The target was a Bacteroidales protein containing a bacterial bifunctional deaminase-reductase C-terminal domain, and the sequence used may cover just one domain.

Target sequence: MAKVQMLALQSIDGYMIDNRPELSAVLSDEIAKLRTAATHLLNKDVSLTMLGDWADNEAANITYLIEADNQTAATTDGMFRMGLIDEIVLYTIPVILGRGKRLYQSPLPEISWKCTSTRICTDGTVQAVFRRSN

The starting binder was an 81-residue miniprotein: SLNSPLFRGDKHKPLRTEYYKKKKELDKEFEKEWDEIYEAAMKKGGIDEETLKKWKELQKKYRRRARRAREYFERLAEEQS

Predicted complex (target, then binder):
Amino acid sequence: MAKVQMLALQSIDGYMIDNRPELSAVLSDEIAKLRTAATHLLNKDVSLTMLGDWADNEAANITYLIEADNQTAATTDGMFRMGLIDEIVLYTIPVILGRGKRLYQSPLPEISWKCTSTRICTDGTVQAVFRRSN
Amino acid sequence: SLNSPLFRGDKHKPLRTEYYKKKKELDKEFEKEWDEIYEAAMKKGGIDEETLKKWKELQKKYRRRARRAREYFERLAEEQS
């Protein structure tokens, strides 16, 4: 069964940050590595039931990647509701925004995730990887 | 599957189009049923263990329906090959 991975950027206080070229060279390199490692890049127009069926029938080394941003937010909400996201690669940028949108905008059926790795990037950004607990 | 004639060439393009329409219908039906479960839960005072179980069963239902839809259209494409 393939892995469906979500890449997300957030502030210290948990507000979503859209990926922009001016953020940092370190983050740009991090994101490029995830895109290169992924087998398939998803966008906002993916059919959720098609993704679920295809991921269930793909080899375990296949990875689908969706990047959380303002354009994909409705799609990632639906992916969470359908239980399609297996892993979150979360980058916490060392800023406090005090307001904004959360990464998750609707009630979610999952109650726990397991942190499987964490590291500090050279620009002070914290990467954490979370896998869904079944 | 990459091996299925459903996803190859022009011969099966009408079947492939109907398959994609079916998948979009399933997406809409899932969202509607999900919302109905949420609304019922909020009328009862919020999300509880029963609500979470209903959502998990809904996910299983639509995984199964999506697989059956693909298999149906793949069989039709093979029969017309």

The site on the target comprised a helical stretch from L48 to N57 and the loop leading into it, a second helical patch around R81 and M82, and a loop bearing P107, L108 and P109. The binder faced it mainly with two helices. All structures and effects on binding described here came from computer modelling, not experiment. Each step changed the running best, initially the starting binder, and was compared with it.

## Step 1: D27T and F30Y

In the binder's first helix, D27 hydrogen-bonded to the target's S47 and T49 and to the backbone of L48 and T49, while F30 lay against the target's R81 and M82. With D27T and F30Y, predicted affinity was much lower. The variant could not be placed reliably. Losing the carboxylate or adding a ring hydroxyl could each have been responsible.

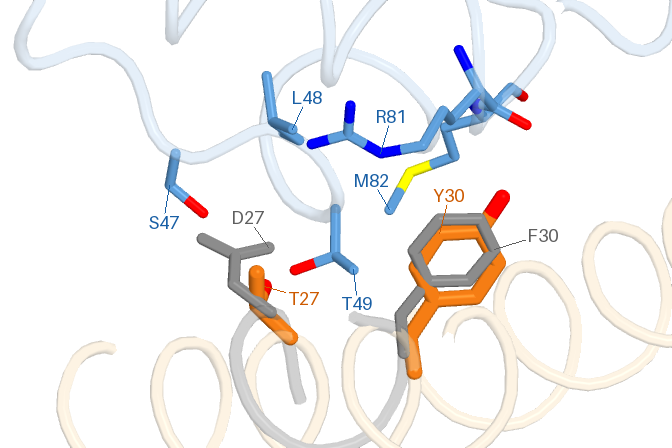
D27T and F30Y overlaid on the earlier pose, with old side chains gray, new ones orange and the target's S47, L48, T49, R81 and M82 blue. These views use one predicted model apiece and draw its polar contacts as dashes; some don't hold up in repeat predictions, and the text doesn't count them.

## Step 2: D27Y

D27Y alone put an aromatic ring in place of the aspartate bonded to the target's S47–T49 segment. Predicted affinity fell sharply, and no dependable pose emerged. Backbone NH groups at the start of a helix lack partners within it, and a small carboxylate can cap them. Tyrosine probably could not.

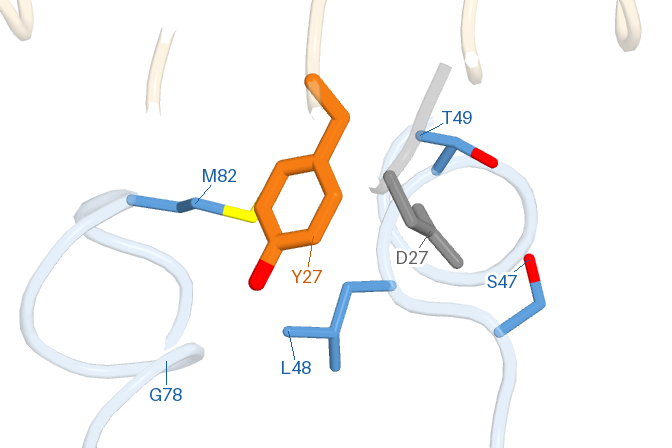
D27Y beside the target's S47, L48, T49, G78 and M82.

## Step 3: W34Y and A66L

The binder's W34, in the first helix, rested on the target's R81 and P107, and its A66, in the second, met the target's T49. W34Y with A66L gave far lower predicted affinity. The pose was uncertain, but the smaller ring may have covered less surface, or leucine may have crowded the threonine.

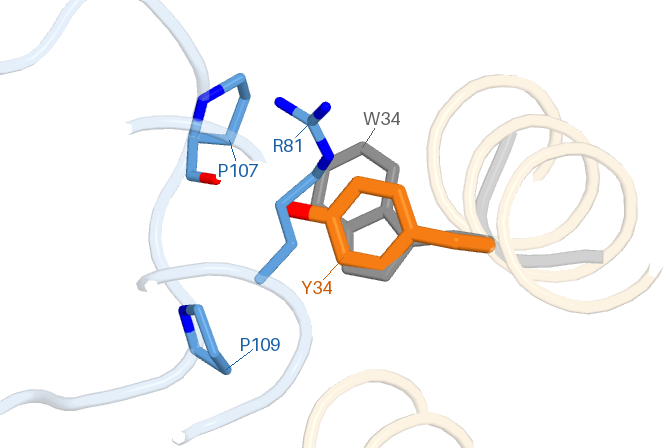
W34Y overlaid on the earlier pose, near the target's R81, P107 and P109.

## Step 4: R63L and A66Y

R63L replaced a second-helix arginine that lay over the target's G52 and formed a salt bridge with its D56. A66Y enlarged the alanine facing the target's T49. Predicted affinity dropped steeply, leaving no trustworthy pose. Leucine cannot pair with an acid, and tyrosine needs far more room than alanine, so either may have contributed.

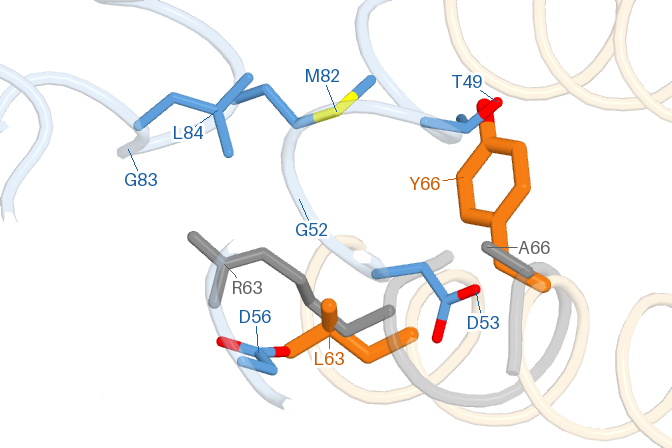
R63L and A66Y overlaid on the earlier pose, near the target's T49, G52, D53 and D56.

## Step 5: Y20F and K56I

Y20F removed the hydroxyl from a first-helix ring touching the target's M50, and K56I replaced a second-helix lysine with no consistent target contact. The pair had lower predicted affinity. F20 still met M50, and I56 grazed the target's P109. These contacts did not explain the decline.

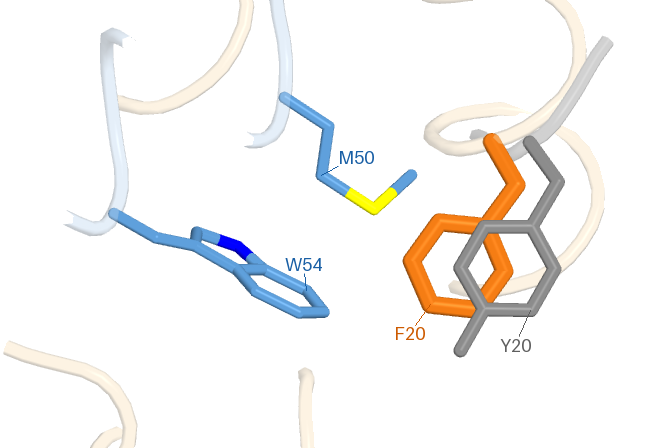
Y20F with the target's M50 and W54.

## Step 6: F30Y and Y38L

Along the binder's first helix, F30 sat against the target's R81 and M82, and Y38 against its P107. Combining F30Y and Y38L made predicted affinity much lower, and the binder's position became unclear. A hydroxyl may have been unwelcome beside the methionine, or leucine may have covered the proline less well than a flat ring.

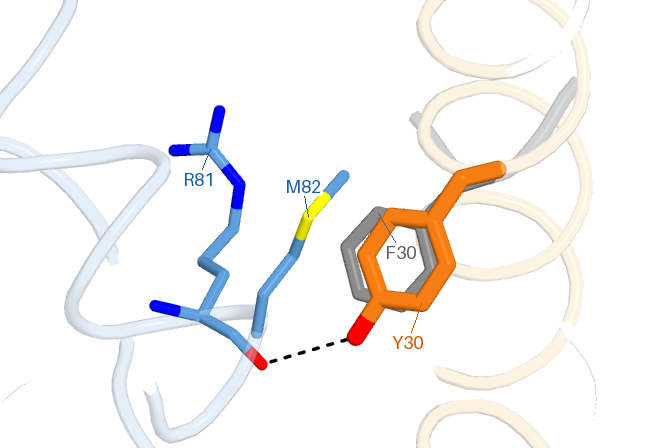
F30Y with the target's R81 and M82.

## Step 7: Q59M and R63H

In the second helix, Q59 hydrogen-bonded to the backbone of the target's R81 and touched its M82, while R63 paired with its D56. Q59M and R63H brought a large fall in predicted affinity. No convincing pose was found. Methionine cannot donate glutamine's hydrogen bond, and histidine is shorter than arginine and mostly uncharged, so both interactions were probably weakened.

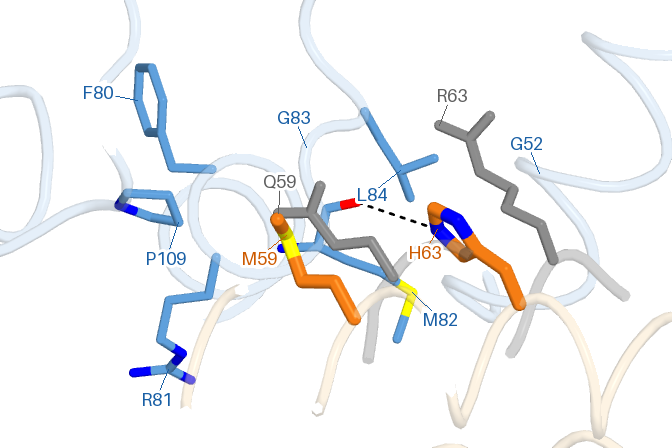
Q59M and R63H near the target's G52, R81, M82 and P109.

## Step 8: L52N and W55I

L52N and W55I altered second-helix residues that both leaned on the target's P109. Predicted affinity was higher, and the variant became the running best. I55 kept the proline contact, N52 brushed the target's P109 and E110, and the binder's Y19 now reached the target's M50. The binder may have settled differently, though neither change could be credited alone.

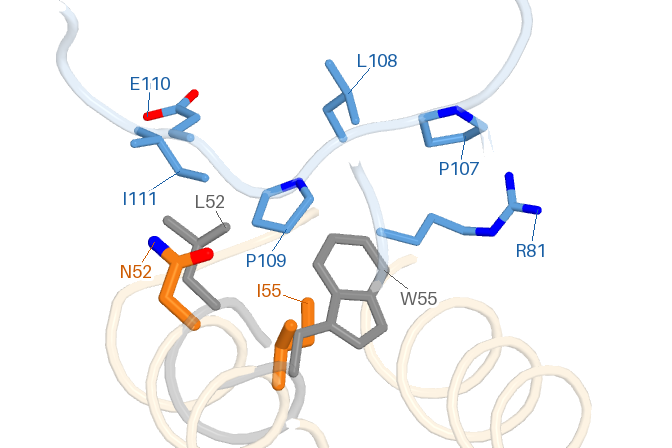
L52N and W55I beside the target's P107, L108, P109 and E110.

## Step 9: E31K and I47V

E31K reversed the charge of a first-helix glutamate paired with the target's R81. I47V shortened a binder loop residue that only skimmed the target's L108. The result was lower predicted affinity. V47 met the target's P107, but K31 found no stable partner, and the binder's Y19 lost a hydrogen bond to the target's W54. Placing a positive charge near arginine was a plausible cost.

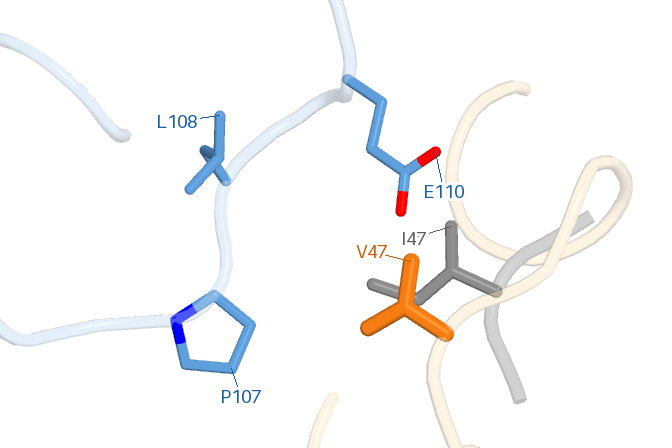
I47V near the target's P107, L108 and E110.

## Step 10: R63K and R70H

The binder's R63 touched the target's G52, paired with D56 and bonded to the G83 backbone. Further along the second helix, R70 paired with the target's D53. After R63K and R70H, predicted affinity was lower. K63 kept only its salt bridge, and H70 touched D53 without one. New contacts from the binder's I47 and N52 to the target's proline loop apparently did not offset these losses.

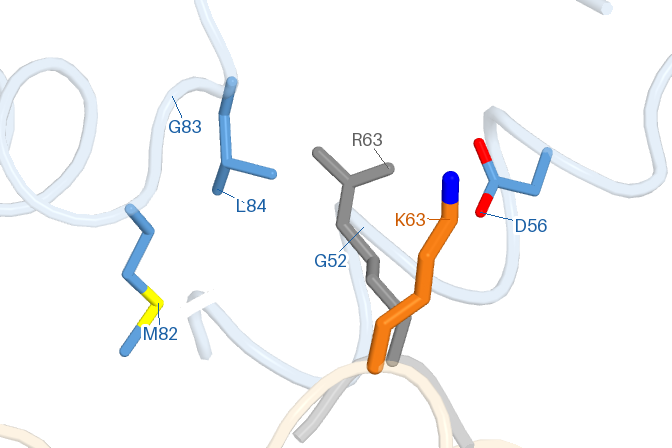
R63K near the target's G52, D56 and G83.

## Step 11: Q59N and Y62H

Q59N shortened the second-helix amide bonded to the target's R81 backbone, and Y62H replaced a ring in marginal contact with the target's T49. Predicted affinity came out far lower, with the pose unresolved. Asparagine may have been too short to reach the backbone, although the histidine could also have mattered.

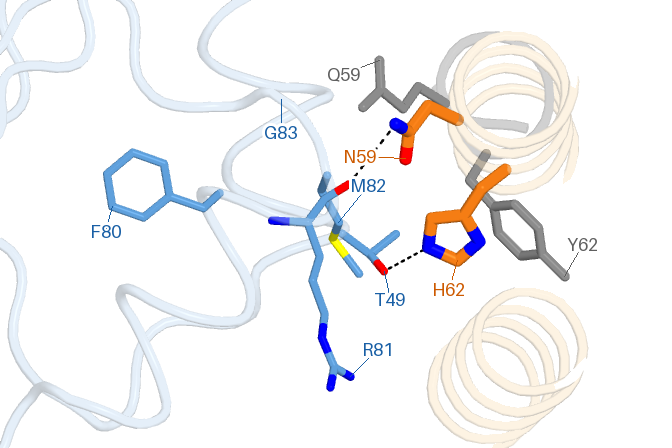
Q59N and Y62H near the target's T49, R81 and M82.

## Step 12: R63N and A66R

R63N removed the arginine paired with the target's D56, while A66R introduced one a helical turn away, where alanine had faced the target's T49. This arrangement had much lower predicted affinity and could not be modelled with confidence. The relocated charge may have missed the aspartate, or the long side chain may have lacked room.

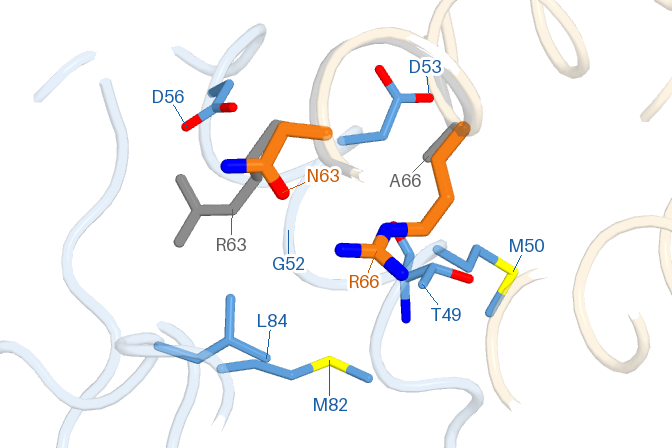
R63N and A66R overlaid on the earlier pose, near the target's T49, G52, D53 and D56.

## Step 13: L2P and I55F

L2P changed a leucine in the binder's N-terminal loop that touched the target's W54, and I55F put a ring where isoleucine met the target's P109. Predicted affinity rose, so both changes were carried forward. P2 had no lasting contact, while F55 stayed on P109. The binder's W34 gained the target's L108 and P109, and its D35 formed a salt bridge with the target's R81. Phenylalanine may have improved the fit around the proline loop, but its effect was not isolated.

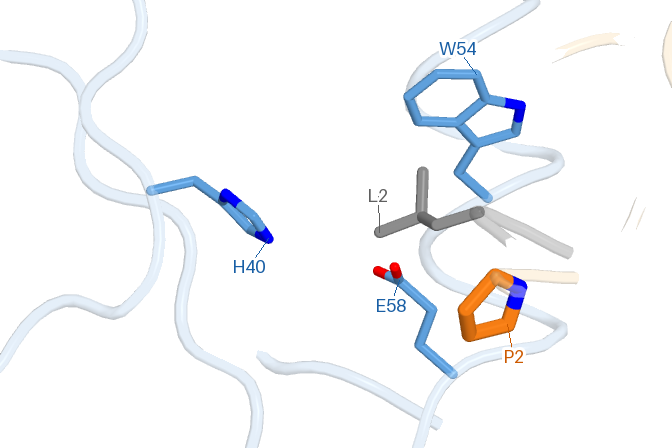
L2P with the target's H40, W54 and E58.

## Step 14: L26Y and R63H

The binder's L26, in the first helix, lay against the target's T49, and R63 spanned the target's G52 and D56. L26Y with R63H left predicted affinity far lower. Y26 still touched T49, while H63 hydrogen-bonded to D56 without a salt bridge or the G52 contact. The recent W34–L108 and D35–R81 contacts between binder and target also disappeared, suggesting a wider loosening.

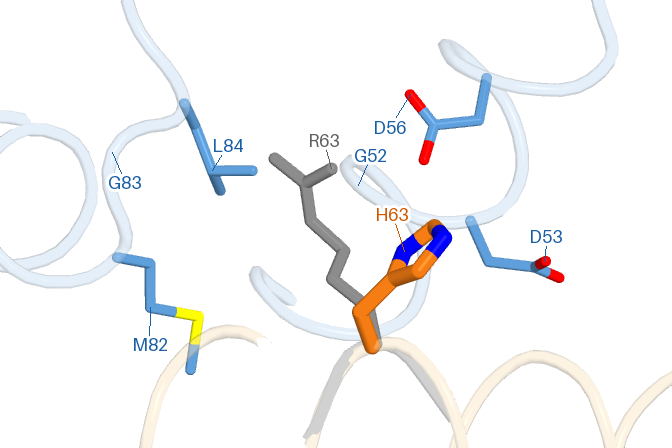
R63H near the target's G52, D53 and D56.

## Step 15: D27S and D35N

D27S and D35N neutralized first-helix aspartates, one bonded to the target's S47–T49 segment and the other paired with its R81. A steep drop in predicted affinity followed, and no reliable pose remained. Both replacements could still form hydrogen bonds, so the lost charges, or serine's shorter reach, probably mattered.

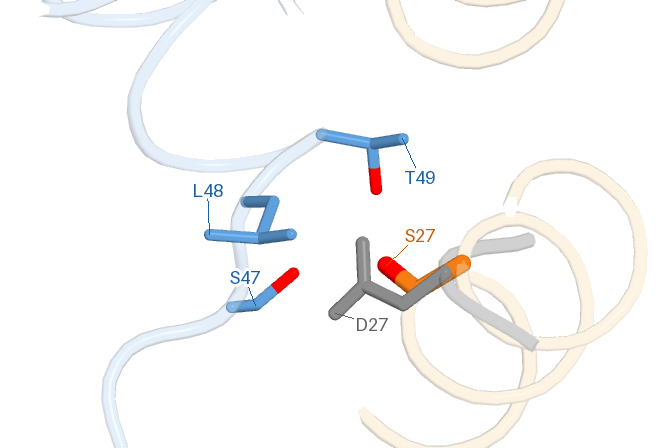
D27S overlaid on the earlier pose, beside the target's S47, L48 and T49.

## Step 16: K23M

In the running best, the first-helix K23 made a backbone hydrogen bond to the target's T49 and touched its M50, but no longer showed its starting salt bridge with the target's D53. With K23M, predicted affinity was higher, and the change was kept. M23 nestled against T49 and M50, its backbone bonding to S47 and T49. The binder's Y20 gained a hydrogen bond to the target's D45 backbone, and its K24 reached the target's S47. Methionine probably preserved lysine's reach while removing an unpaired charge from a partly nonpolar patch.

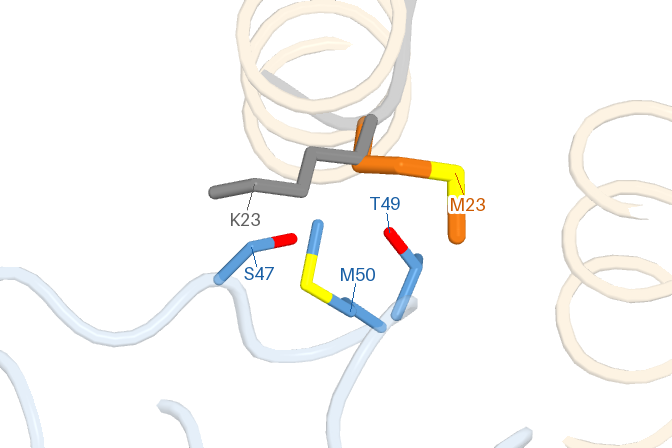
K23M against the target's S47, T49 and M50.

## Step 17: D27T and R63V

D27T replaced the aspartate at the target's S47–T49 segment, and R63V the arginine bonded to the target's D56 and M82 backbone. Predicted affinity was much lower. T27 still bonded to T49 but lost S47 and the L48 backbone, while V63 merely touched G52 and D56. The binder's Y20, K24 and W34 also lost contacts. These short, neutral residues apparently could not sustain the polar networks.

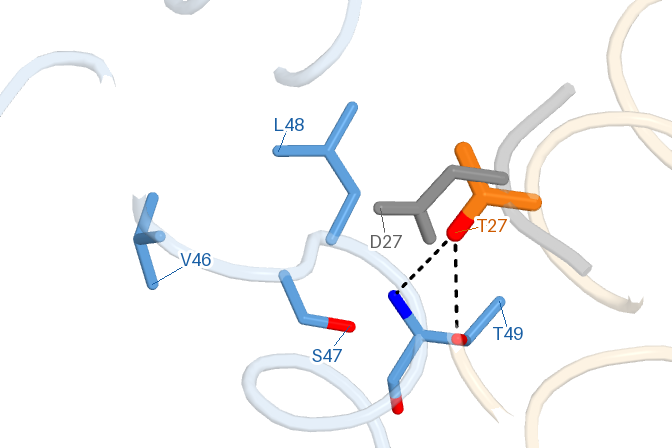
D27T with the target's V46, S47, L48 and T49.

## Step 18: E31K and A66L

E31K again replaced the glutamate paired with the target's R81, and A66L enlarged the alanine against its T49. Together they made predicted affinity far lower. K31 had no steady partner, and L66 touched T49 and G52. The binder's P2, Y19 and N52 gained contacts, but Y20 lost the target's D45, and K24 and D27 lost packing against its S47. Leucine may have shifted the helices, compounding the missing salt bridge.

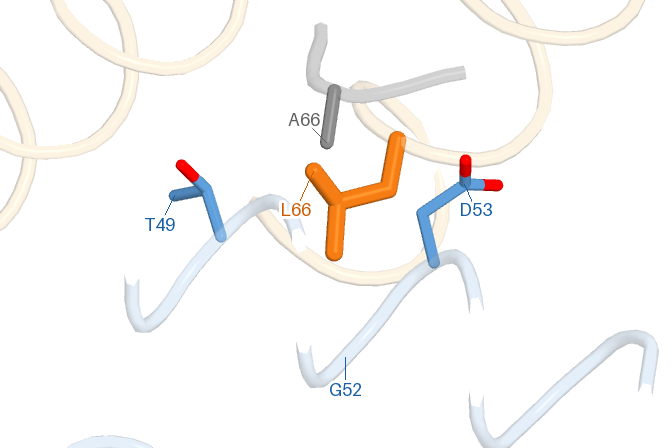
A66L beside the target's T49, G52 and D53.

## The resulting design

The best design overall came from step 16 and carried L2P, K23M, L52N and W55F, the last by way of isoleucine. Its predicted affinity was far higher than at the start, and its interface was modelled confidently.

Final sequence: SPNSPLFRGDKHKPLRTEYYKKMKELDKEFEKEWDEIYEAAMKKGGIDEETNKKFKELQKKYRRRARRAREYFERLAEEQS

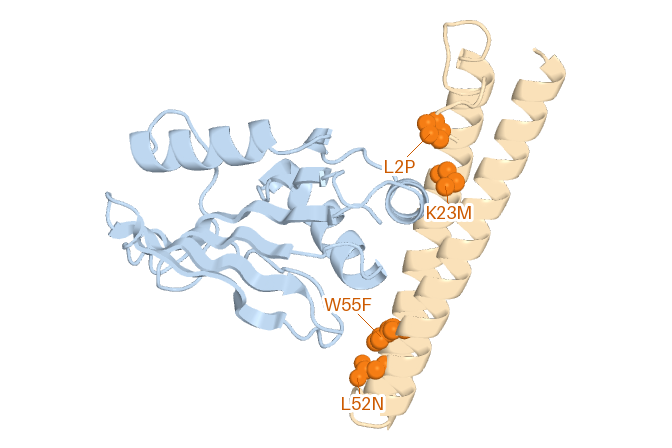
The final complex, with the target pale blue, the binder pale orange and side chains that differ from the start as orange spheres.

The predictions favored a binder that caps the target's S47–T49 segment with an aspartate at position 27, with methionine at 23 covering the neighbouring T49 and M50. Both positions were supported by single changes. Evidence elsewhere came from paired changes and was less certain.

Around the target's R81 and M82, the favored binder offered acids at 31 and 35, phenylalanine at 30 and a glutamine at 59 long enough to reach the backbone. Arginines at 63 and 70 answered the target's D56 and D53. Its proline loop was covered by the binder's W34, Y38 and F55, although position 55 also tolerated isoleucine.

The predictions argued against replacing the binder's D27 or R63, placing a positive charge at 31, or enlarging A66 against the target's T49. Every variant that did so had lower predicted affinity, even when it gained contacts elsewhere.